# Nanobody design against a Bacillota single-stranded DNA-binding protein

The starting design is a 117-residue nanobody (VHH) modeled against a single-stranded DNA-binding protein from Bacillota. Structures and outcomes alike are computed rather than measured, so every statement about binding is a prediction from a modeled interface.

Target: MEITKVYVDQNTVLGNEVFVSGMEEIRANDYNPVSYRVFEISSRKEPSAFLIVEGFKMSDVPEGRQKIVFPRGIAIERHNFRFGGKRKRENVFVAEEMRIIKTK

Starting design: QVQLQESGGGLVQAGGSLRLSCKASGIILRLANVTWYRQAPGKERELVALITVSGDRYTVDSVKGRFTISRDNVQNTVYLEMNNLKPEDTAVYYCNAFLLSIRRDYWGQGTQVTVSS

The two are predicted to dock like this:
């Protein structure tokens, strides 16, 4: 039986205020034919964590530190990924949708 | 059968107030993330306010201090209280309920808000 990942409200695993502060796009290659983006995020419950968002357009990339919300919830998934030129295997947050709450 | 019904829109003068309602049947809104979106002619649909299953409330900066989202669990209704309305708030307002457990959206049909100067 395949177990589908569980999406929960963001406050459950991150708290009510979540910020994105960095992003790196990992381009497709022979081993992973689909490009993806890895975001650096922070919150009270997770001072430093990684986030992968499915379907996020590049035109919506935040400049600087911006507050974000997840209308479709968030999940935790153990993931192989690259960030800062290093390969990583650790728990990351995964979302189907991220919305930036713009600040002045 | 699941239905979301928006109401409370209309024509209002700048500086006025409206309260939008999103009443649900067939689902329990307390178990959903409920979002108000708006779409003005020629523009993309934008998030205005969100109330989560945990009760956390978010509004975008353009309406902060003027709009308040709330939920009445007894009436199974989510509200958007809009104060100090401006012409740029003119749009069709949509309610979306997203049930995390089944990963399914439900949308209302929208209600027009028109703010005259």
């Amino acid at each position: 039986m395949e177990i589908t990942k569980v999406y929960v409200d963001q406050n459950t695993v991150l708290g009510n205020e979540v910020f994105v502060s960095g992003m790196e796009e990992i381009r497709a290659n022979d081993y992973n034919p689909v490009s993806y983006r890895v975001f650096e995020i922070s919150s009270r419950k997770e001072p430093s964590a990684f986030l992968i968002v499915e379907g996020f357009k590049m035109s919506d990339v935040p400049e600087g530190r911006q507050k974000i919300v997840f209308p479709r919830g968030i999940a935790i998934e153990r993931h192989n990924f690259r960030f800062g030129g290093k390969r990583k295997r650790e728990n990351v947050f995964v979302a189907e949708e991220m919305r930036i709450i713009k600040t002045k | 059968q699941v239905q979301l019904q928006e109401s409370g829109g209309g024509l209002v003068q700048a500086g006025g107030s409206l309260r939008l309602s999103c009443k649900a049947s067939g689902i329990i809104l307390r178990l959903a993330n409920v979002t108000w979106y708006r779409q003005a002619p020629g523009k993309e649909r934008e998030l205005v306010a969100l109330i989560t299953v945990s009760g956390d409330r978010y509004t975008v900066d353009s309406v902060k201090g003027r709009f308040t989202i709330s939920r009445d669990n007894v009436q199974n209704t989510v509200y958007l209280e809009m104060n100090n309305l401006k012409p740029e708030d003119t749009a069709v307002y949509y309610c979306n309920a997203f049930l995390l457990s089944i990963r399914r959206d439900y949308w209302g049909q929208g209600t027009q808000v028109t703010v005259s100067s």

Numbering is sequential along each chain, not by an antibody scheme.

The nanobody's CDR2 lies against the target's D9–N11 stretch and V69. Binder L50 touches V69, V53 and S54 meet D9, and Y58 hydrogen-bonds to Q10 and the N16 backbone. CDR3 gathers around target R72, with F98 resting on it, D105 forming a salt bridge and R103 bonding to its backbone. Binder R103 also pairs with target E96, while L100 touches target V8. In CDR1, N33 bonds to the target's P71 backbone, and framework residues L47 and D61 reach the target's C-terminal strand.

Each variant applies swaps to the nanobody and is compared with the working design, the best so far.

## 1. L50F and F98Q

L50F with F98Q is strongly disfavored by the calculation, and the variant has no reliable pose. In the working design, L50 lies against target V69 and F98 against target R72. A rigid ring may crowd the first site, and glutamine loses the flat face that suits an arginine, but either swap could be responsible.

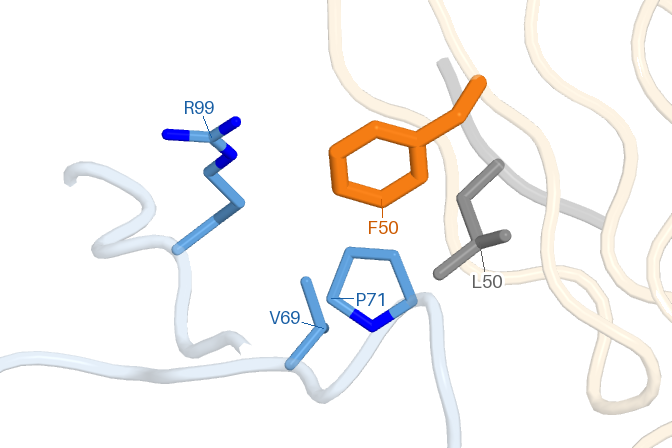
L50F near target V69, P71 and R99, with the old side chain in gray, the new one in orange and target residues in blue. Only one of the repeated predictions is pictured each time, with dashes for its possible hydrogen bonds; the discussion ignores those that don't recur across predictions.

## 2. N33F and S54D

With N33F and S54D, the nanobody is predicted to bind far worse. No dependable placement emerges. Phenylalanine cannot reproduce N33's hydrogen bond to the target's P71 backbone, and aspartate puts a negative charge where S54 bonded to target D9. Both are plausible liabilities.

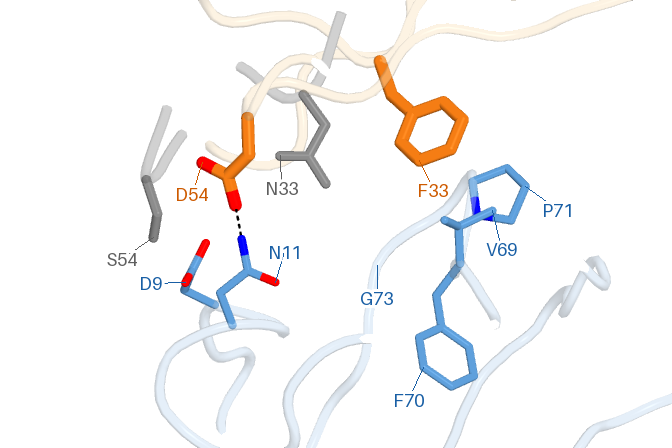
N33F and S54D with target D9, N11, F70 and P71.

## 3. N33R and L50Y

The calculation heavily disfavors N33R combined with L50Y, leaving the pose uncertain. Both swaps enlarge compact residues, one bonded to the target's P71 backbone and the other touching target V69. There may be too little room along this stretch.

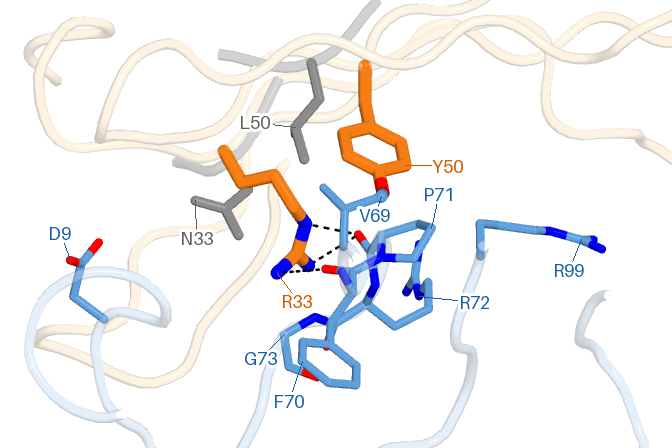
N33R and L50Y beside target V69, F70, P71 and R72.

## 4. T35V and F98K

T35V plus F98K is predicted to bind worse. T35 only grazes target P71, and valine makes no lasting contact. K98 reaches P71 but places a positive charge near target R72, where phenylalanine offered a neutral surface, so repulsion may contribute. Binder L100 picks up contact with R72, while binder Y58 loses its bond to target Q10.

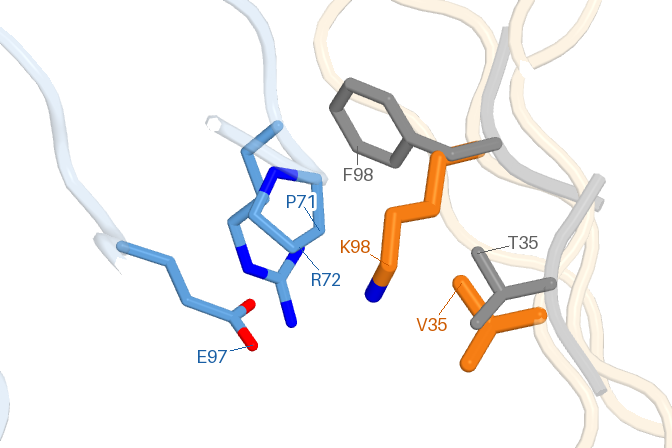
F98K and T35V with target P71, R72 and E97.

## 5. F98E and R103V

Predicted binding falls sharply with F98E and R103V, and the complex cannot be modeled with confidence. Glutamate might in principle pair with target R72, but it gives up F98's ring. Valine can replace neither R103's salt bridge to target E96 nor its bond to the R72 backbone.

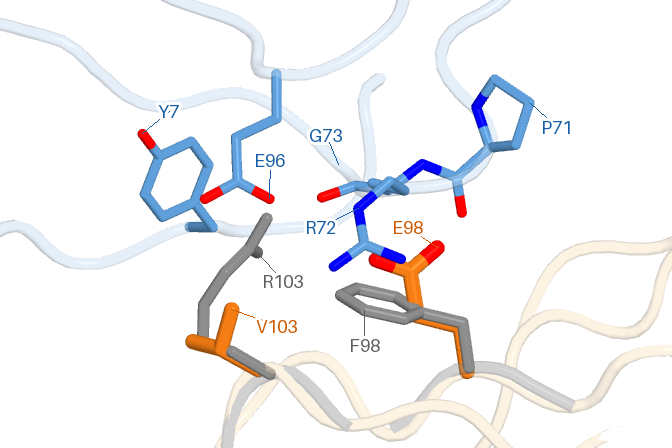
R103V and F98E laid onto the earlier design's pose, near target Y7, R72 and E96.

## 6. F98P and D105F

F98P with D105F is also predicted to bind much worse, without a trustworthy pose. Together the swaps remove the ring that rests on target R72 and the carboxylate that pairs with it. Proline may also distort the base of CDR3.

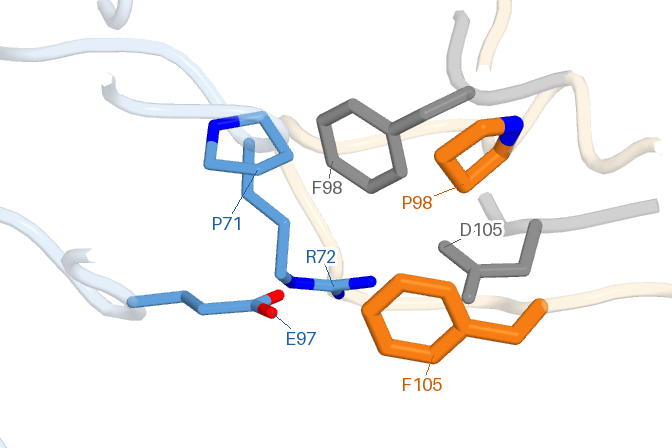
D105F and F98P laid onto the earlier design's pose, near target P71, R72 and E97.

## 7. I28T

I28T is favored by the calculation and becomes the working design. Neither isoleucine nor threonine at this CDR1 position touches the target consistently, so the contacts do not explain the gain.

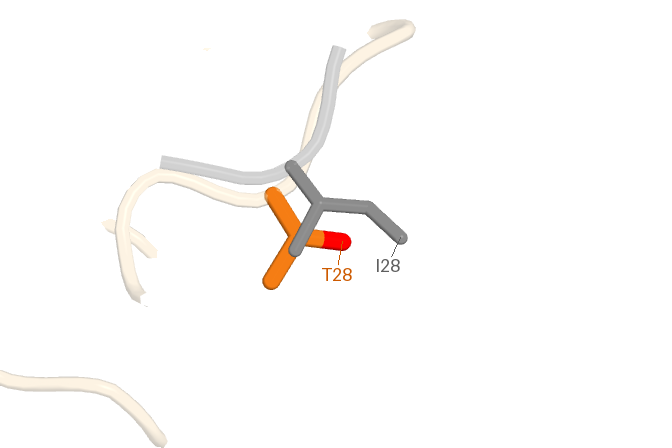
I28T, with no target residue close enough to be drawn.

## 8. V53K

The V53K variant is predicted to bind worse. Valine sits against target D9, whereas lysine only brushes it and forms no salt bridge, despite the opposite charge. Nearby, the binder's S54 backbone gains a bond to D9, and binder D56 moves away from D9 and against target N11. The lost packing may outweigh these adjustments.

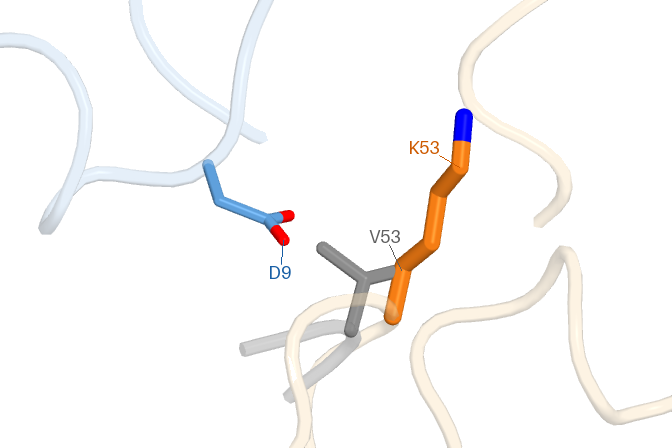
V53K beside target D9.

## 9. S54E and L100K

Pairing S54E with L100K is strongly disfavored by the calculation. K100 keeps leucine's contact with target V8 and adds a salt bridge to target D9. E54, however, replaces serine's hydrogen bond to D9 with a like charge, a likely cost. Binder L50 gains contact with target P71, but V53 loses D9 and Y58 loses its bond to target Q10.

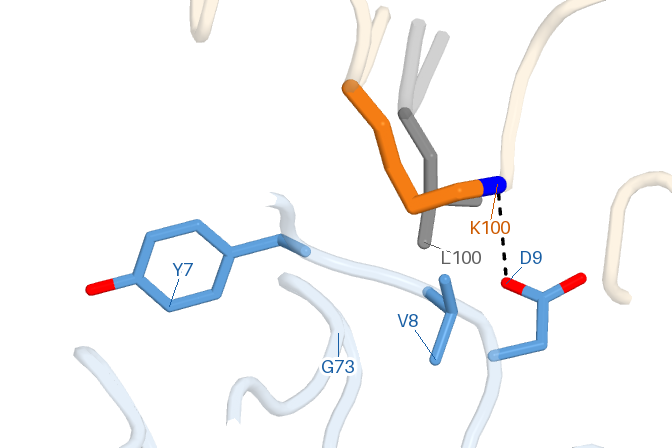
L100K with target Y7, V8, D9 and G73.

## 10. L50R and Y58F

L50R together with Y58F is predicted to bind far worse and yields no credible pose. Arginine brings a long, charged side chain to leucine's nonpolar contact with target V69. Phenylalanine keeps Y58's ring but lacks the hydroxyl for hydrogen bonding near target Q10 and N16. The two effects cannot be separated.

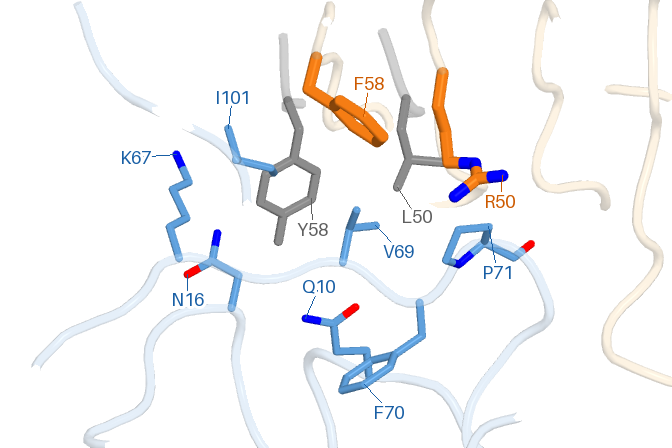
Y58F and L50R with target Q10, N16, K67 and V69.

## 11. L100W and R103S

The calculation disfavors L100W with R103S. Tryptophan extends leucine's contact with target V8 to Y7, D9 and G73, and binder Y37 gains a bond to target E97. Serine has no persistent contact, giving up R103's interactions with target Y7, R72 and E96. The broader packing apparently fails to make up for that loss.

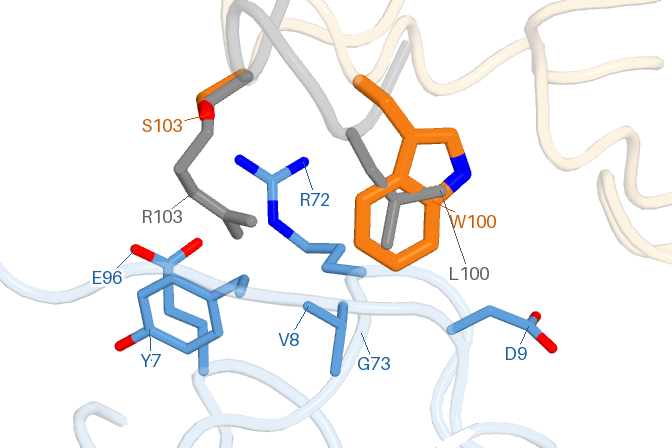
L100W and R103S with target Y7, V8, D9, R72 and E96.

## 12. T52Y and L100Y

T52Y with L100Y is predicted to bind better, and both swaps join I28T in the working design. T52 hardly reaches target D9, whereas Y52 lies against D9, Q10 and F70 and hydrogen-bonds to Q10 and the F70 backbone. Y100 broadens leucine's contact with target V8 to include Y7 and G73, and bonds to the V8 and D9 backbones and the D9 side chain.

Elsewhere, binder L50 gains target P71 and the S54 backbone bonds to target D9, while binder V53 and D56 lose their contacts with D9 and N16, respectively. D56 also no longer sits close to D9's like charge. Tyrosine plausibly suits this surface by combining a packing ring with a bonding hydroxyl, though the gain belongs to the pair.

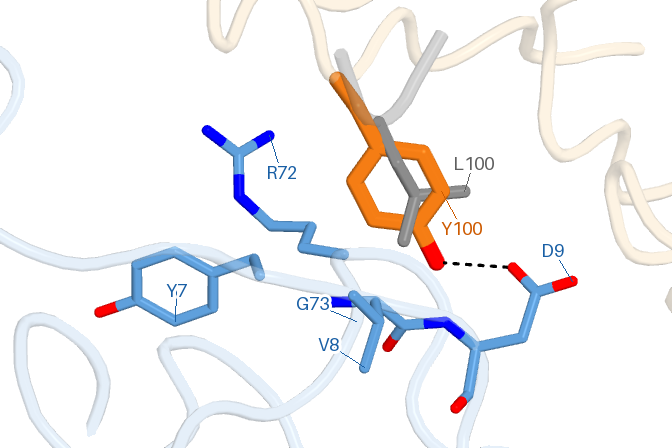
L100Y with target Y7, V8, D9, R72 and G73.

## 13. L99I

L99I leaves predicted binding essentially unchanged and is not carried forward. Neither side chain at this CDR3 position keeps contact with the target. The neighboring Y100 adds packing against target D9, with no clear benefit.

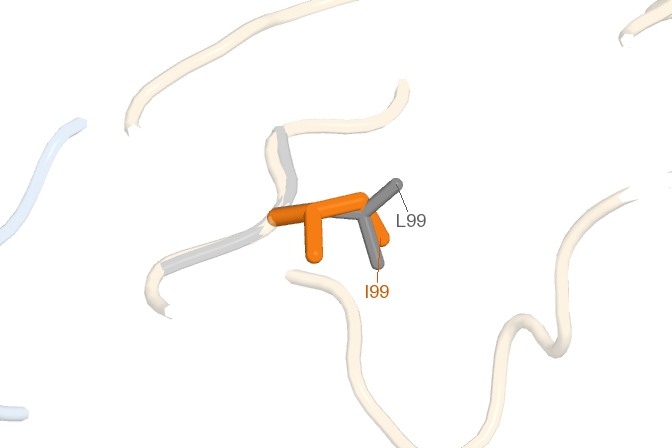
L99I, with no target residue near enough to be drawn.

## 14. Y52V and F98D

Y52V combined with F98D is heavily disfavored by the calculation, and the pose becomes unreliable. Valine cannot supply Y52's hydrogen bonds to target Q10 and F70. Aspartate complements the charge of target R72 but removes the ring that lay against it. Either loss could matter.

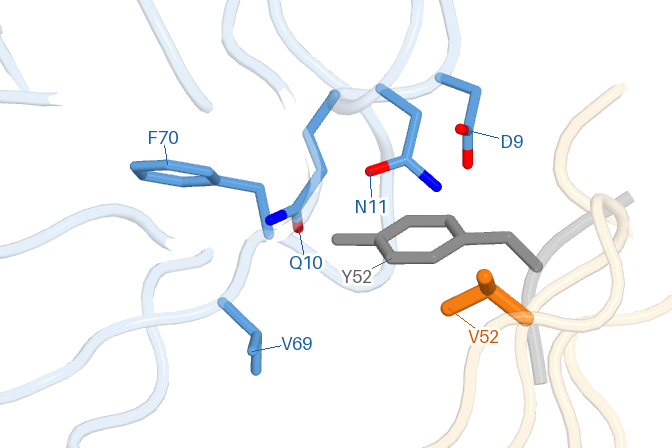
Y52V with target D9, Q10, N11, V69 and F70.

## 15. Y100L

Reverting Y100L alone is predicted to make binding far worse, with no convincing pose. Leucine's side chain cannot form tyrosine's hydrogen bonds to target V8 and D9. It supported a pose earlier, alongside binder T52, so this result suggests that the arrangement with Y52 depends on Y100.

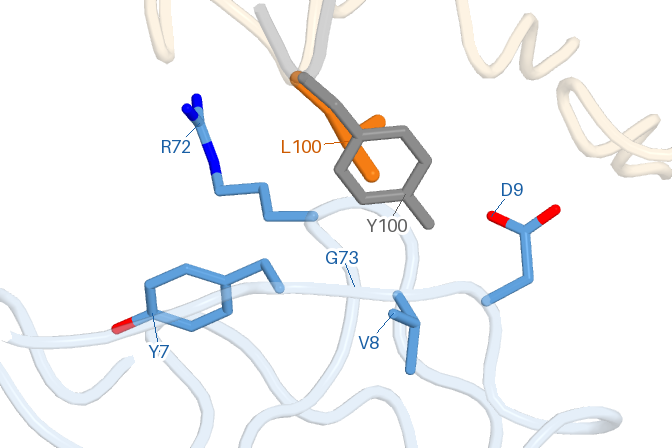
Y100L beside target Y7, V8, D9 and G73.

## 16. Y52R

The calculation strongly disfavors Y52R, and no placement is dependable. Arginine can donate hydrogen bonds and might seem a match for target D9, but it probably cannot reproduce tyrosine's fit among D9, Q10 and F70. Y52 stays.

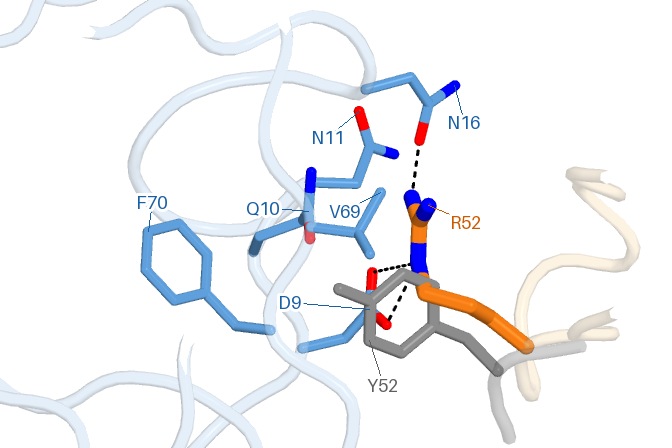
Y52R with target D9, Q10, N11, V69 and F70.

## The final design and what the target wants

The best design overall is variant 12, carrying I28T, T52Y and L100Y. It is predicted to bind far better than the start, with moderate confidence in the modeled interface.

Final design: QVQLQESGGGLVQAGGSLRLSCKASGITLRLANVTWYRQAPGKERELVALIYVSGDRYTVDSVKGRFTISRDNVQNTVYLEMNNLKPEDTAVYYCNAFLYSIRRDYWGQGTQVTVSS

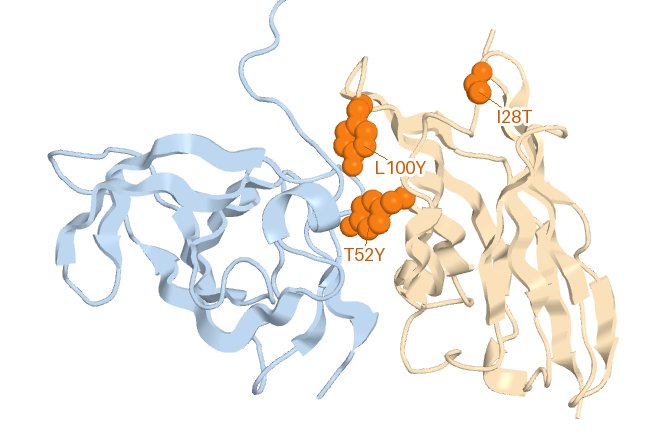
The whole final complex, with the target pale blue, the binder pale orange and side chains that differ from the start as orange spheres.

The predictions favor tyrosines at binder positions 52 and 100, packing and hydrogen-bonding around the target's Y7–Q10 stretch, F70 and G73. Each has support from a single swap away from tyrosine. They also favor threonine over isoleucine at binder position 28, for reasons the contacts do not reveal.

Support for the other positions is less direct, because they changed only in pairs. Around target R72, the favored designs keep an aromatic F98, an acidic D105 and a basic R103 that reaches target E96. Along target V69–P71, they keep a compact, nonpolar L50 and a small, polar N33. They also retain the hydroxyls of binder S54, at target D9, and Y58, at target Q10 and N16. Framework residues L47, V60 and D61, never varied, meet target R99, I101 and K102.

The predictions argue against larger residues at binder positions 33 and 50, acids at 54, loss of the ring at 98 and short side chains at 103. Opposite charge alone is a poor guide near target D9: variants with arginine at 52 or lysine at 53 or 100 are all disfavored, while neutral side chains that pack and hydrogen-bond there give the best predicted binding.